The target is a CueP family metal-binding protein from Bacillaceae. The site considered here combines strands near its C-terminal end with neighbouring loops and the tail of the chain. The binder is a nanobody of 116 residues, numbered sequentially rather than by an antibody scheme.

Target sequence: MLRKWIVLLTMSCMIGLIGCSNEETSLSDEEVKTMIHEYSTDQLEATSASVNANQLIVEKDNETMAYDLPEEEFFLSIAPFQNATHPCTYHSLTGCQSELTDTTFDVYIEDADGNIIVNKEMTSFNNGFIDIWLPRNEKFYVTISYQDKEAKAELSTFDDDPTCITTMQLL

Starting nanobody: QVQLVESGGGLVQPGGRLRLSCAASGFSFEFTQEQWYRQSPGTERELVAAIQADEDITDYGDSVKGRFTISRDNAKTTVYLEMNSLKPEDTATYYCSANSGRYWYWGRGTQVTVSS

A model of the two together, with the target as the first chain:
């Protein structure tokens, strides 16, 4: 008698779950990364779109929407510079601008154990930024090179860390 | 706790020389860019010299090029500024700064006065 009721309850719960397939604020990791890229490249428009350590925050049509970032990855946006920079804590996808637009850099990143995480060319967007996804809650050592100049940084990916790096000067 | 402590400032005659030191602690010195800035009253803070983690990569402000030399000692976590052929125009507060790529740290400064 008790086993038959457990089976009926589980079937009812499964039917209810099927009806809840349309979560309005829940995006997959790939969907949120694509949205961030589309704001960064002017393919989407908003009053503002910014990324803190945990969320993409979009303001559009007097509404504010928040989308969770991937649980395992931290969003980092870097604008290497030679002459002029600006202060930045959390990256504005729609507002932050830097001098080296559409520029290809050599990007090299190690973790604290010496494992190579990134070793490739990356081209900045028309806003001057390159975007990188790194494992959360770790420390990294970053080298960016351009035209025989380089910049180095020690970065970390904890919940209170900035997502915007405008302090890497190429010399 | 990050610390940048400048020393070696003082009063010197025109044509003289000074050596500034900046002792650094609390961050990975080998992965940071180090700078000297200066500021005179009524002016903006200006770049004097910068050195990358690779000590062969340096840059200088136009007004000090050929007279000042920046160097670093990674084993002592210390940055130096050798100042030669000093002019009255070099009178300023000199600030050590460290750029870890994410954070920009500043010392309290040391006074250099070039006066006859």
């Amino acid at each position: 008698m008790l086993r038959k009721w457990i089976v009926l309850l589980t079937m009812s719960c499964m039917i209810g779950l099927i009806g809840c397939s349309n979560e309005e604020t829940s995006l997959s990791d790939e969907e949120v990364k694509t949205m961030i890229h589309e704001y960064s490249t002017d393919q989407l428009e908003a009053t503002s779109a910014s990324v803190n350590a945990n969320q993409l925050i979009v303001e559009k049509d007097n509404e504010t929407m928040a989308y969770d970032l991937p649980e395992e990855e931290f969003f980092l946006s870097i604008a290497p510079f030679q002459n002029a920079t600006h202060p930045c804590t959390y990256h504005s996808l729609t507002g932050c601008q830097s001098e080296l637009t559409d520029t290809t850099f050599d990007v090299y990143i190690e973790d604290a154990d010496g494992n190579i995480i990134v070793n490739k060319e990356m081209t900045s967007f028309n806003n001057g930024f390159i975007d990188i996804w790194l494992p959360r809650n770790e420390k990294f050592y970053v080298t960016i090179s351009y035209q025989d100049k380089e910049a180095k940084a020690e970065l970390s990916t904890f919940d209170d860390d900035p997502t915007c790096i405008t302090t890497m000067q190429l010399l | 706790q990050v610390q940048l402590v400048e020393s070696g400032g003082g009063l010197v005659q025109p044509g003289g020389r000074l050596r500034l030191s900046c002792a650094a602690s609390g961050f990975s010195f080998e992965f940071t860019q180090e700078q000297w800035y200066r500021q005179s009253p009524g002016t903006e803070r200006e770049l004097v010299a910068a050195i990358q983690a690779d000590e062969d990569i340096t840059d200088y402000g136009d007004s000090v090029k050929g007279r000042f030399t920046i160097s670093r000692d990674n084993a002592k976590t210390t940055v130096y500024l050798e100042m030669n052929s000093l002019k009255p125009e070099d009178t300023a507060t000199y600030y050590c700064s460290a750029n870890s790529g994410r954070y920009w740290y500043w010392g309290r400064g040391t006074q250099v006065t070039v006066s006859s």

All structures and binding outcomes here are computed predictions, not measurements. Each step mutates the nanobody and compares the result with the baseline, the best design so far. The first baseline is the starting sequence, which has no reliably predicted position on the target.

The opening step, W104L in CDR3, is predicted to be harmful. Leucine offers less surface than tryptophan, but neither version docks convincingly, so contacts cannot explain the difference. The nanobody keeps Trp104.

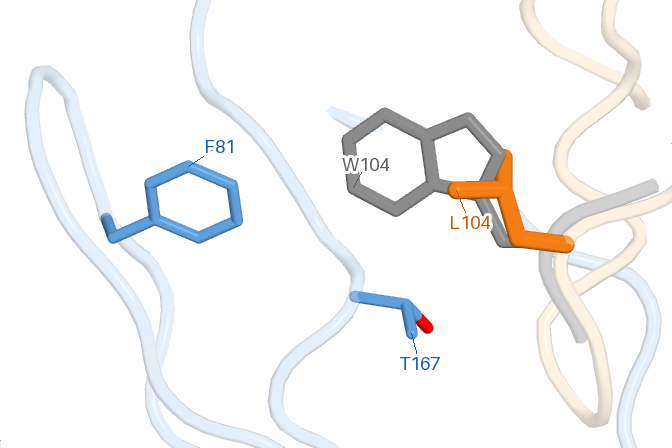
W104L is shown near target Phe81 and Thr167, with the old side chain gray, the new one orange and the target's residues blue. The close-ups each come from a single predicted structure, whose polar contacts are dashed; only those that persist from model to model count as bonds in the text.

R102G, also in CDR3, scores above the baseline and is carried forward. The nanobody now settles into a defined pose, with Gly102 grazing target Cys88, Leu155, Pro162, Cys164, Ile165 and Thr167. A long, charged arginine probably fits poorly in this largely nonpolar spot, while glycine lets the loop lie close.

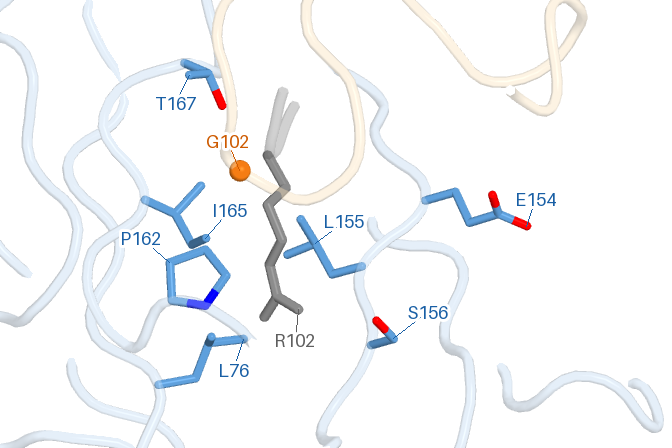
R102G is shown with target residues including Leu155, Pro162, Ile165 and Thr167.

I57R + Y103K is predicted to be helpful and becomes the baseline. In CDR2, Ile57 simply rests against target Glu150 and Leu171. Arg57 keeps that packing, forms a salt bridge with Glu150 and hydrogen-bonds to the target backbone at Asp148 and Leu171. In CDR3, Lys103 lies against target Pro162 as the tyrosine did. A positive charge suits this acidic patch and may explain the gain, though the mutations are not separated here.

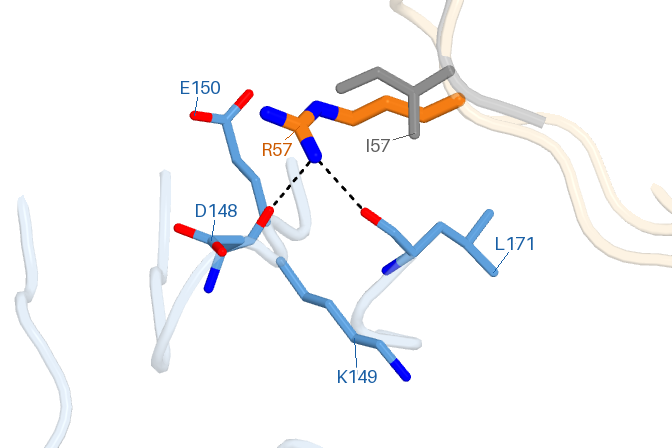
I57R is shown with target Asp148, Lys149, Glu150 and Leu171.

I51V + N99S appears harmless, scoring about level with the baseline, and is not kept. Both mutations shorten a side chain while preserving its character. Binder position 51 in CDR2 still only brushes target Leu171, and position 99 in CDR3 still meets target Thr167. Binder Gln52 and Ala53 gain contacts with target Lys152, to no evident benefit.

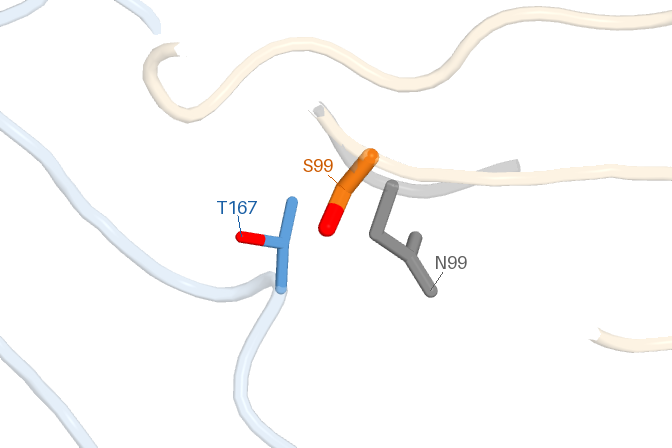
N99S is shown beside target Thr167.

I51F + R57M scores far below the baseline and is discarded. The variant can no longer be placed reliably. Methionine cannot supply the salt bridge and hydrogen bonds of binder Arg57, and a phenyl ring at 51 may crowd CDR2. Either could be responsible.

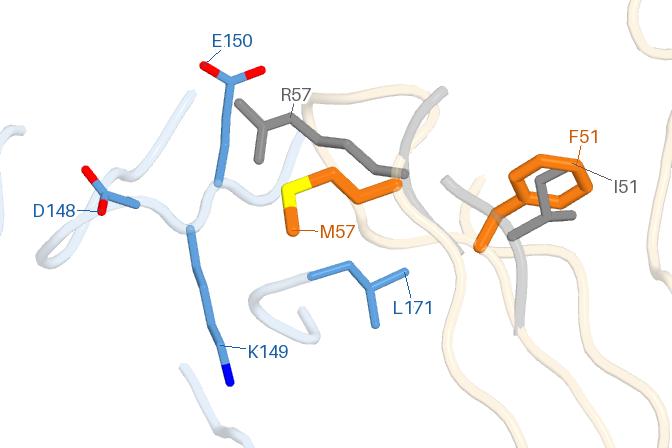
I51F + R57M is laid onto the earlier design's pose, with target Asp148, Lys149, Glu150 and Leu171.

F31M + G102K is predicted to be very harmful, so the baseline stands. Again no dependable pose emerges. The pair removes the CDR1 ring that lies against target Tyr141 and Glu154, and returns a long, positive side chain to binder position 102. The lysine may recreate the difficulty seen with arginine, but the lost ring could matter too.

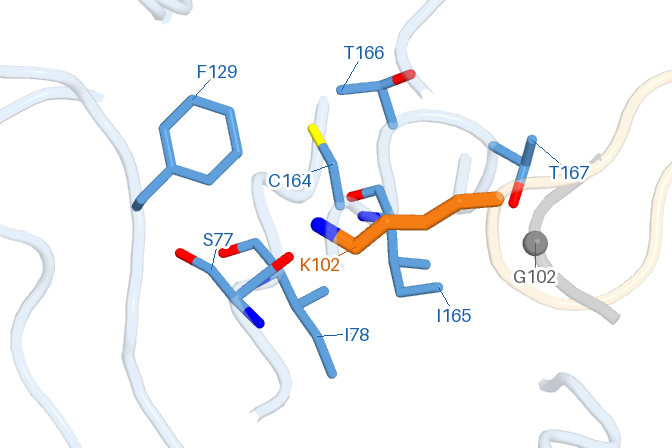
G102K is laid onto the earlier design's pose, with target residues including Cys164, Ile165, Thr166 and Thr167.

With Q33E + A50H, the design falls far below the baseline and is dropped. Before the change, Gln33 in CDR1 packs against target Gln169 and hydrogen-bonds to its backbone, while Ala50 in CDR2 touches target Leu171. Afterwards the pose is uncertain. Glutamate brings negative charge toward an acidic surface, and histidine needs much more room than alanine; both are plausible causes.

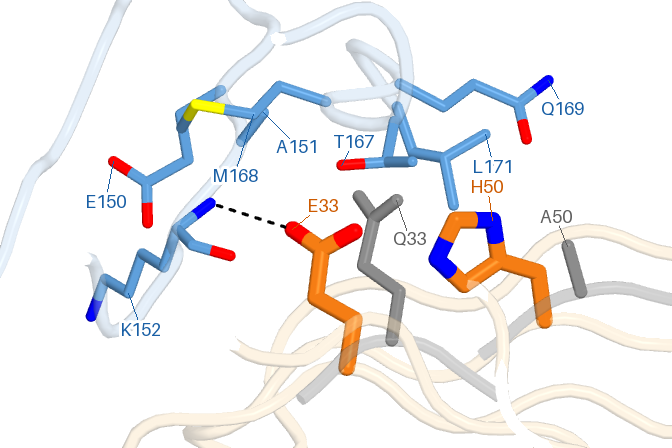
Q33E + A50H is shown with target residues including Lys152, Gln169 and Leu171.

F31W + D54A scores above the baseline, and both mutations stay. Binder Phe31 contacts target Tyr141 and Glu154. The larger Trp31 spreads across Tyr141, Lys152 and Ala153, and its backbone hydrogen-bonds to that of Glu154. In CDR2, Ala54 removes a negative charge that sat close to target Glu150. Nearby, binder Gln52 trades a hydrogen bond to the Glu150 backbone for one to the Lys152 backbone. Broader packing and less repulsion may both contribute.

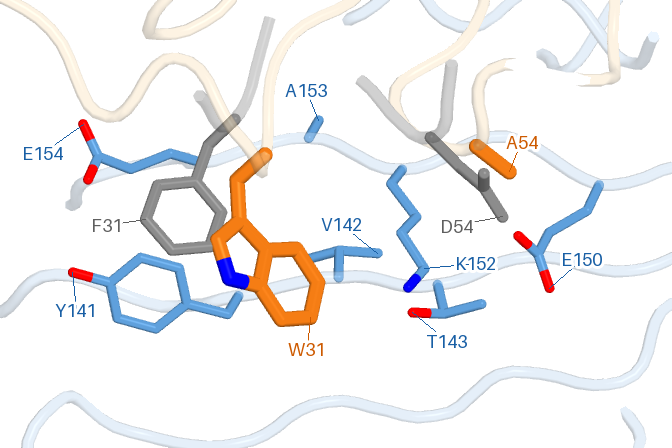
F31W + D54A is shown with target residues including Tyr141, Glu150, Lys152, Ala153 and Glu154.

The CDR3 pair N99G + K103R is predicted to be helpful and is adopted. Gly99 only skims target Thr167, where the asparagine packed. Arg103 keeps the lysine's contact with target Pro162, adding a hydrogen bond to the Asp160 backbone and a salt bridge with Asp161. Arginine's broad charged tip seems well suited to this acidic loop, although the flexibility of glycine could also help.

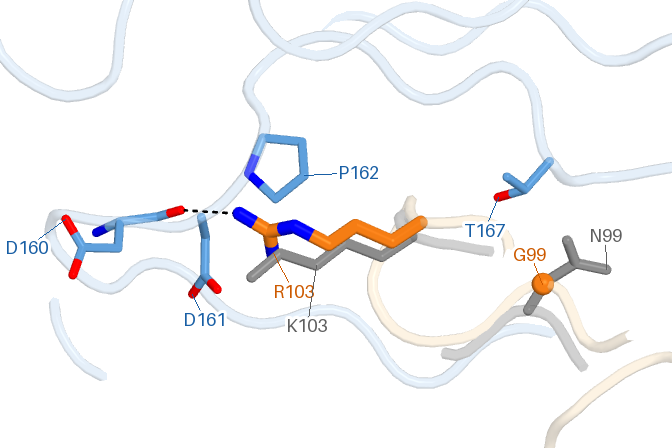
N99G + K103R is shown with target Asp160, Asp161, Pro162 and Thr167.

R57S + G99P scores below the baseline and is set aside. Binder Ser57 still touches target Leu171 but lacks the arginine's salt bridge and hydrogen bonds. Binder Pro99 packs more fully against target Thr167, yet it also stiffens CDR3. The backbone hydrogen bonds from binder Trp31 to target Glu154 and from binder Gln52 to target Gln169 disappear too, so the cost may be spread across the interface.

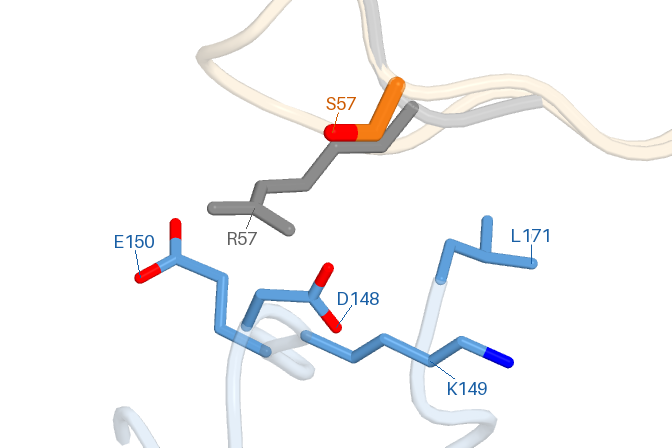
R57S is shown with target Asp148, Lys149, Glu150 and Leu171.

R57T + G102P is predicted to do great harm and is rejected. No trustworthy pose remains. Threonine is too short and lacks the charge to replace binder Arg57, while proline restricts the backbone where Gly102 lies close to the target. Since the serine variant still docks, proline at 102 is a reasonable suspect, but it is not tested alone.

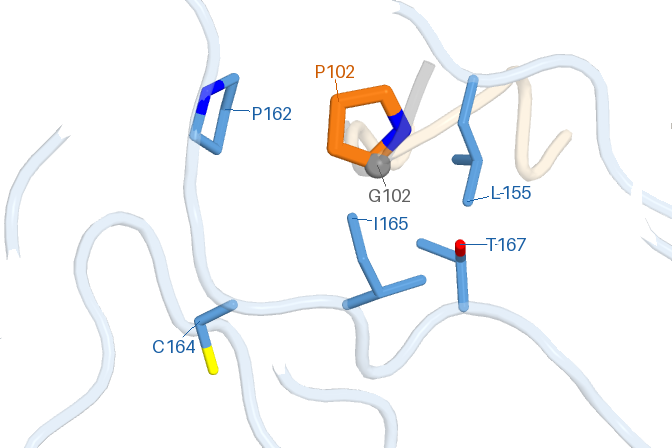
G102P is shown with target Leu155, Pro162, Cys164, Ile165 and Thr167.

R57V + G102M lands far below the baseline, which stays unchanged. Binder Val57 makes no consistent contact with the target. Binder Met102 packs against target Leu155, Ser156, Asp161, Pro162 and Ile165, but the pose shifts, and binder Trp31 leaves target Lys152 and Ala153. A side chain can gain contacts of its own while the design as a whole fares worse.

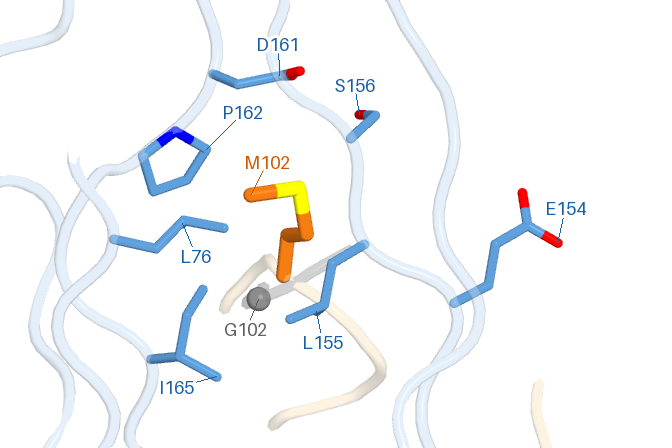
G102M is shown with target residues including Leu155, Ser156, Asp161, Pro162 and Ile165.

For Q52I + R103Y, the prediction is strongly harmful, and neither mutation is kept. Binder Gln52 hydrogen-bonds to the target backbone at Lys152 and Gln169. Ile52 packs against target Glu150, Lys152 and Leu171, but its side chain cannot form such bonds. Binder Tyr103 preserves the contacts with target Asp160 and Pro162 while losing the Asp161 salt bridge. Packing apparently does not replace these polar interactions.

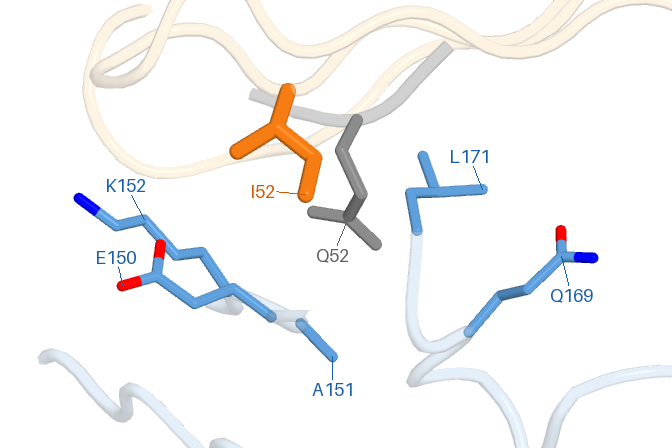
Q52I is shown with target Glu150, Ala151, Lys152, Gln169 and Leu171.

Q33L + E34M, in CDR1, scores above the baseline and replaces it. Leu33 gives up the glutamine's hydrogen bond but still packs against target Gln169. Binder position 34 has no lasting target contact before or after. Elsewhere, binder Gln35 gains a hydrogen bond to Gln169 and Trp104 reaches target Pro87, while Ser28 and Trp31 lose their hydrogen bonds to target Glu154. These trades do not clearly explain the gain, which might partly reflect better packing within the nanobody.

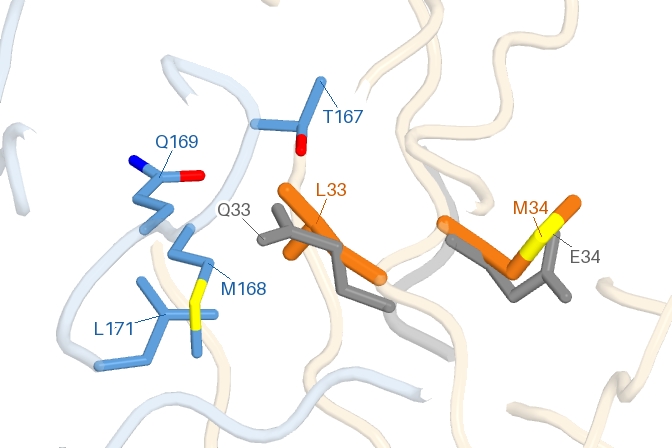
Q33L + E34M is shown with target Thr167, Met168, Gln169 and Leu171.

On its own, R57Y is predicted to be harmful, and Arg57 stays. Binder Tyr57 retains contact with target Leu171 but loses the Glu150 salt bridge and the hydrogen bonds to the target backbone. This step isolates the position, and it suggests that arginine's charge and hydrogen bonding matter more than bulk.

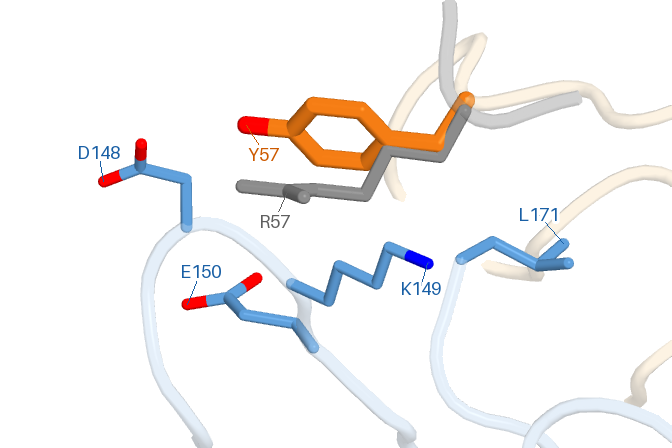
R57Y is shown with target Asp148, Lys149, Glu150 and Leu171.

S100Y in CDR3 is predicted to be harmless, with no clear gain, and is not adopted. Binder Ser100 makes no regular contact, whereas Tyr100 packs against target Glu154 and hydrogen-bonds to it. Binder Trp104 meanwhile loses target Pro87, which may offset the new interactions.

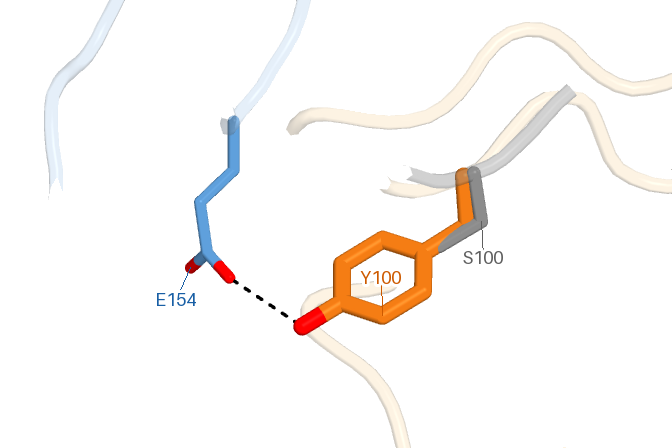
S100Y is shown beside target Glu154.

Q35G + G102T scores far below the baseline and is abandoned. Binder Gly35 loses the hydrogen bond to target Gln169. Binder Thr102 packs against target Pro162 and Ile165, but its neighbour Arg103 lets go of Asp160 and Pro162, and Trp104 leaves Pro87. Even a small side chain at 102 may displace CDR3, though the missing glutamine could share the blame.

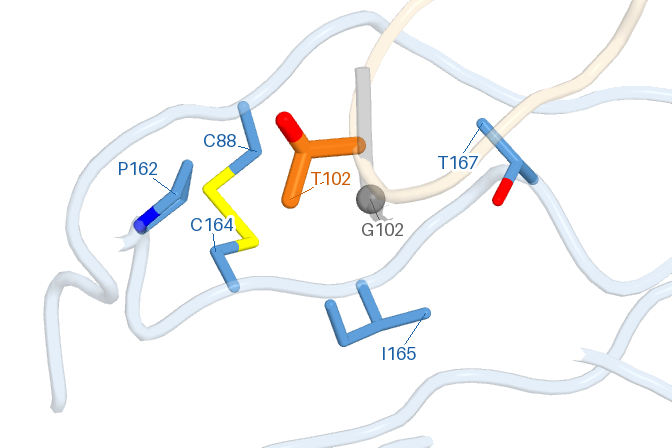
G102T is shown with target Cys88, Pro162, Cys164, Ile165 and Thr167.

Q52D is predicted to be harmful, so the baseline holds. Binder Asp52 only grazes target Leu171, losing the glutamine's packing against Ala151 and its hydrogen bonds to the Lys152 and Gln169 backbone. Aspartate is shorter, cannot donate hydrogen bonds through its charged side chain and may be repelled by target Glu150.

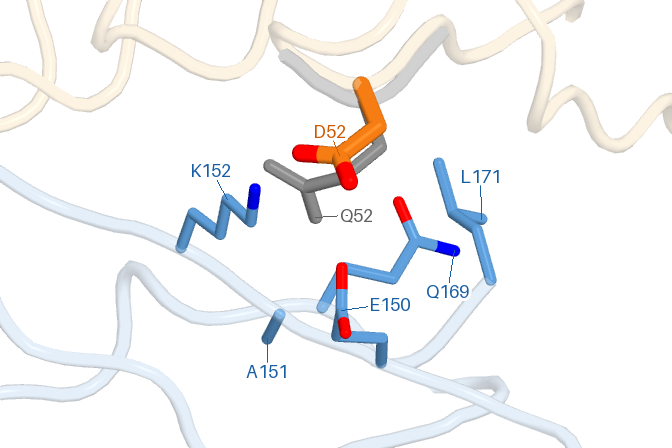
Q52D is shown with target Glu150, Ala151, Lys152, Gln169 and Leu171.

The best design overall is the one reached with Q33L + E34M. Relative to the start, it carries F31W + Q33L + E34M + D54A + I57R + N99G + R102G + Y103R. It scores far above the starting nanobody, and its interface is predicted with confidence.

Final nanobody: QVQLVESGGGLVQPGGRLRLSCAASGFSFEWTLMQWYRQSPGTERELVAAIQAAEDRTDYGDSVKGRFTISRDNAKTTVYLEMNSLKPEDTATYYCSAGSGGRWYWGRGTQVTVSS

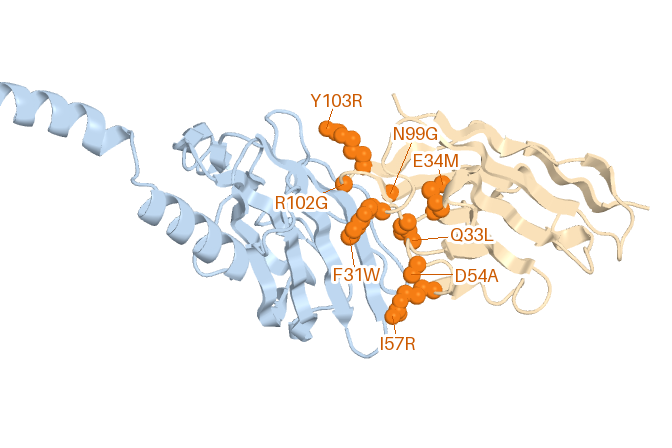
The final complex is shown with the target pale blue, the binder pale orange and the side chains that differ from the start as orange spheres.

The predictions favor a nanobody that meets this target's acidic patches with arginine and its exposed backbone with hydrogen-bond donors. The clearest evidence, from single mutations, supports binder Arg57 beside target Asp148, Glu150 and Leu171, Gln52 reaching the backbone of target Lys152 and Gln169, and Gly102 allowing CDR3 to approach closely. Binder Trp104, which ends up against target Phe81, Thr85, Pro87 and Thr167, is preferred to leucine, though that comparison comes from the starting design.

Paired mutations lend less direct support to a large aromatic side chain at binder position 31, over target Tyr141 and Lys152 to Glu154, and to Arg103 by target Asp160 and Pro162. They also support Leu33 and Gln35 around target Gln169. The predictions argue against negative charge at binder positions 52 and 54 near target Glu150, against replacing Arg57 with a neutral residue, and against adding a side chain at 102, even one that makes new contacts.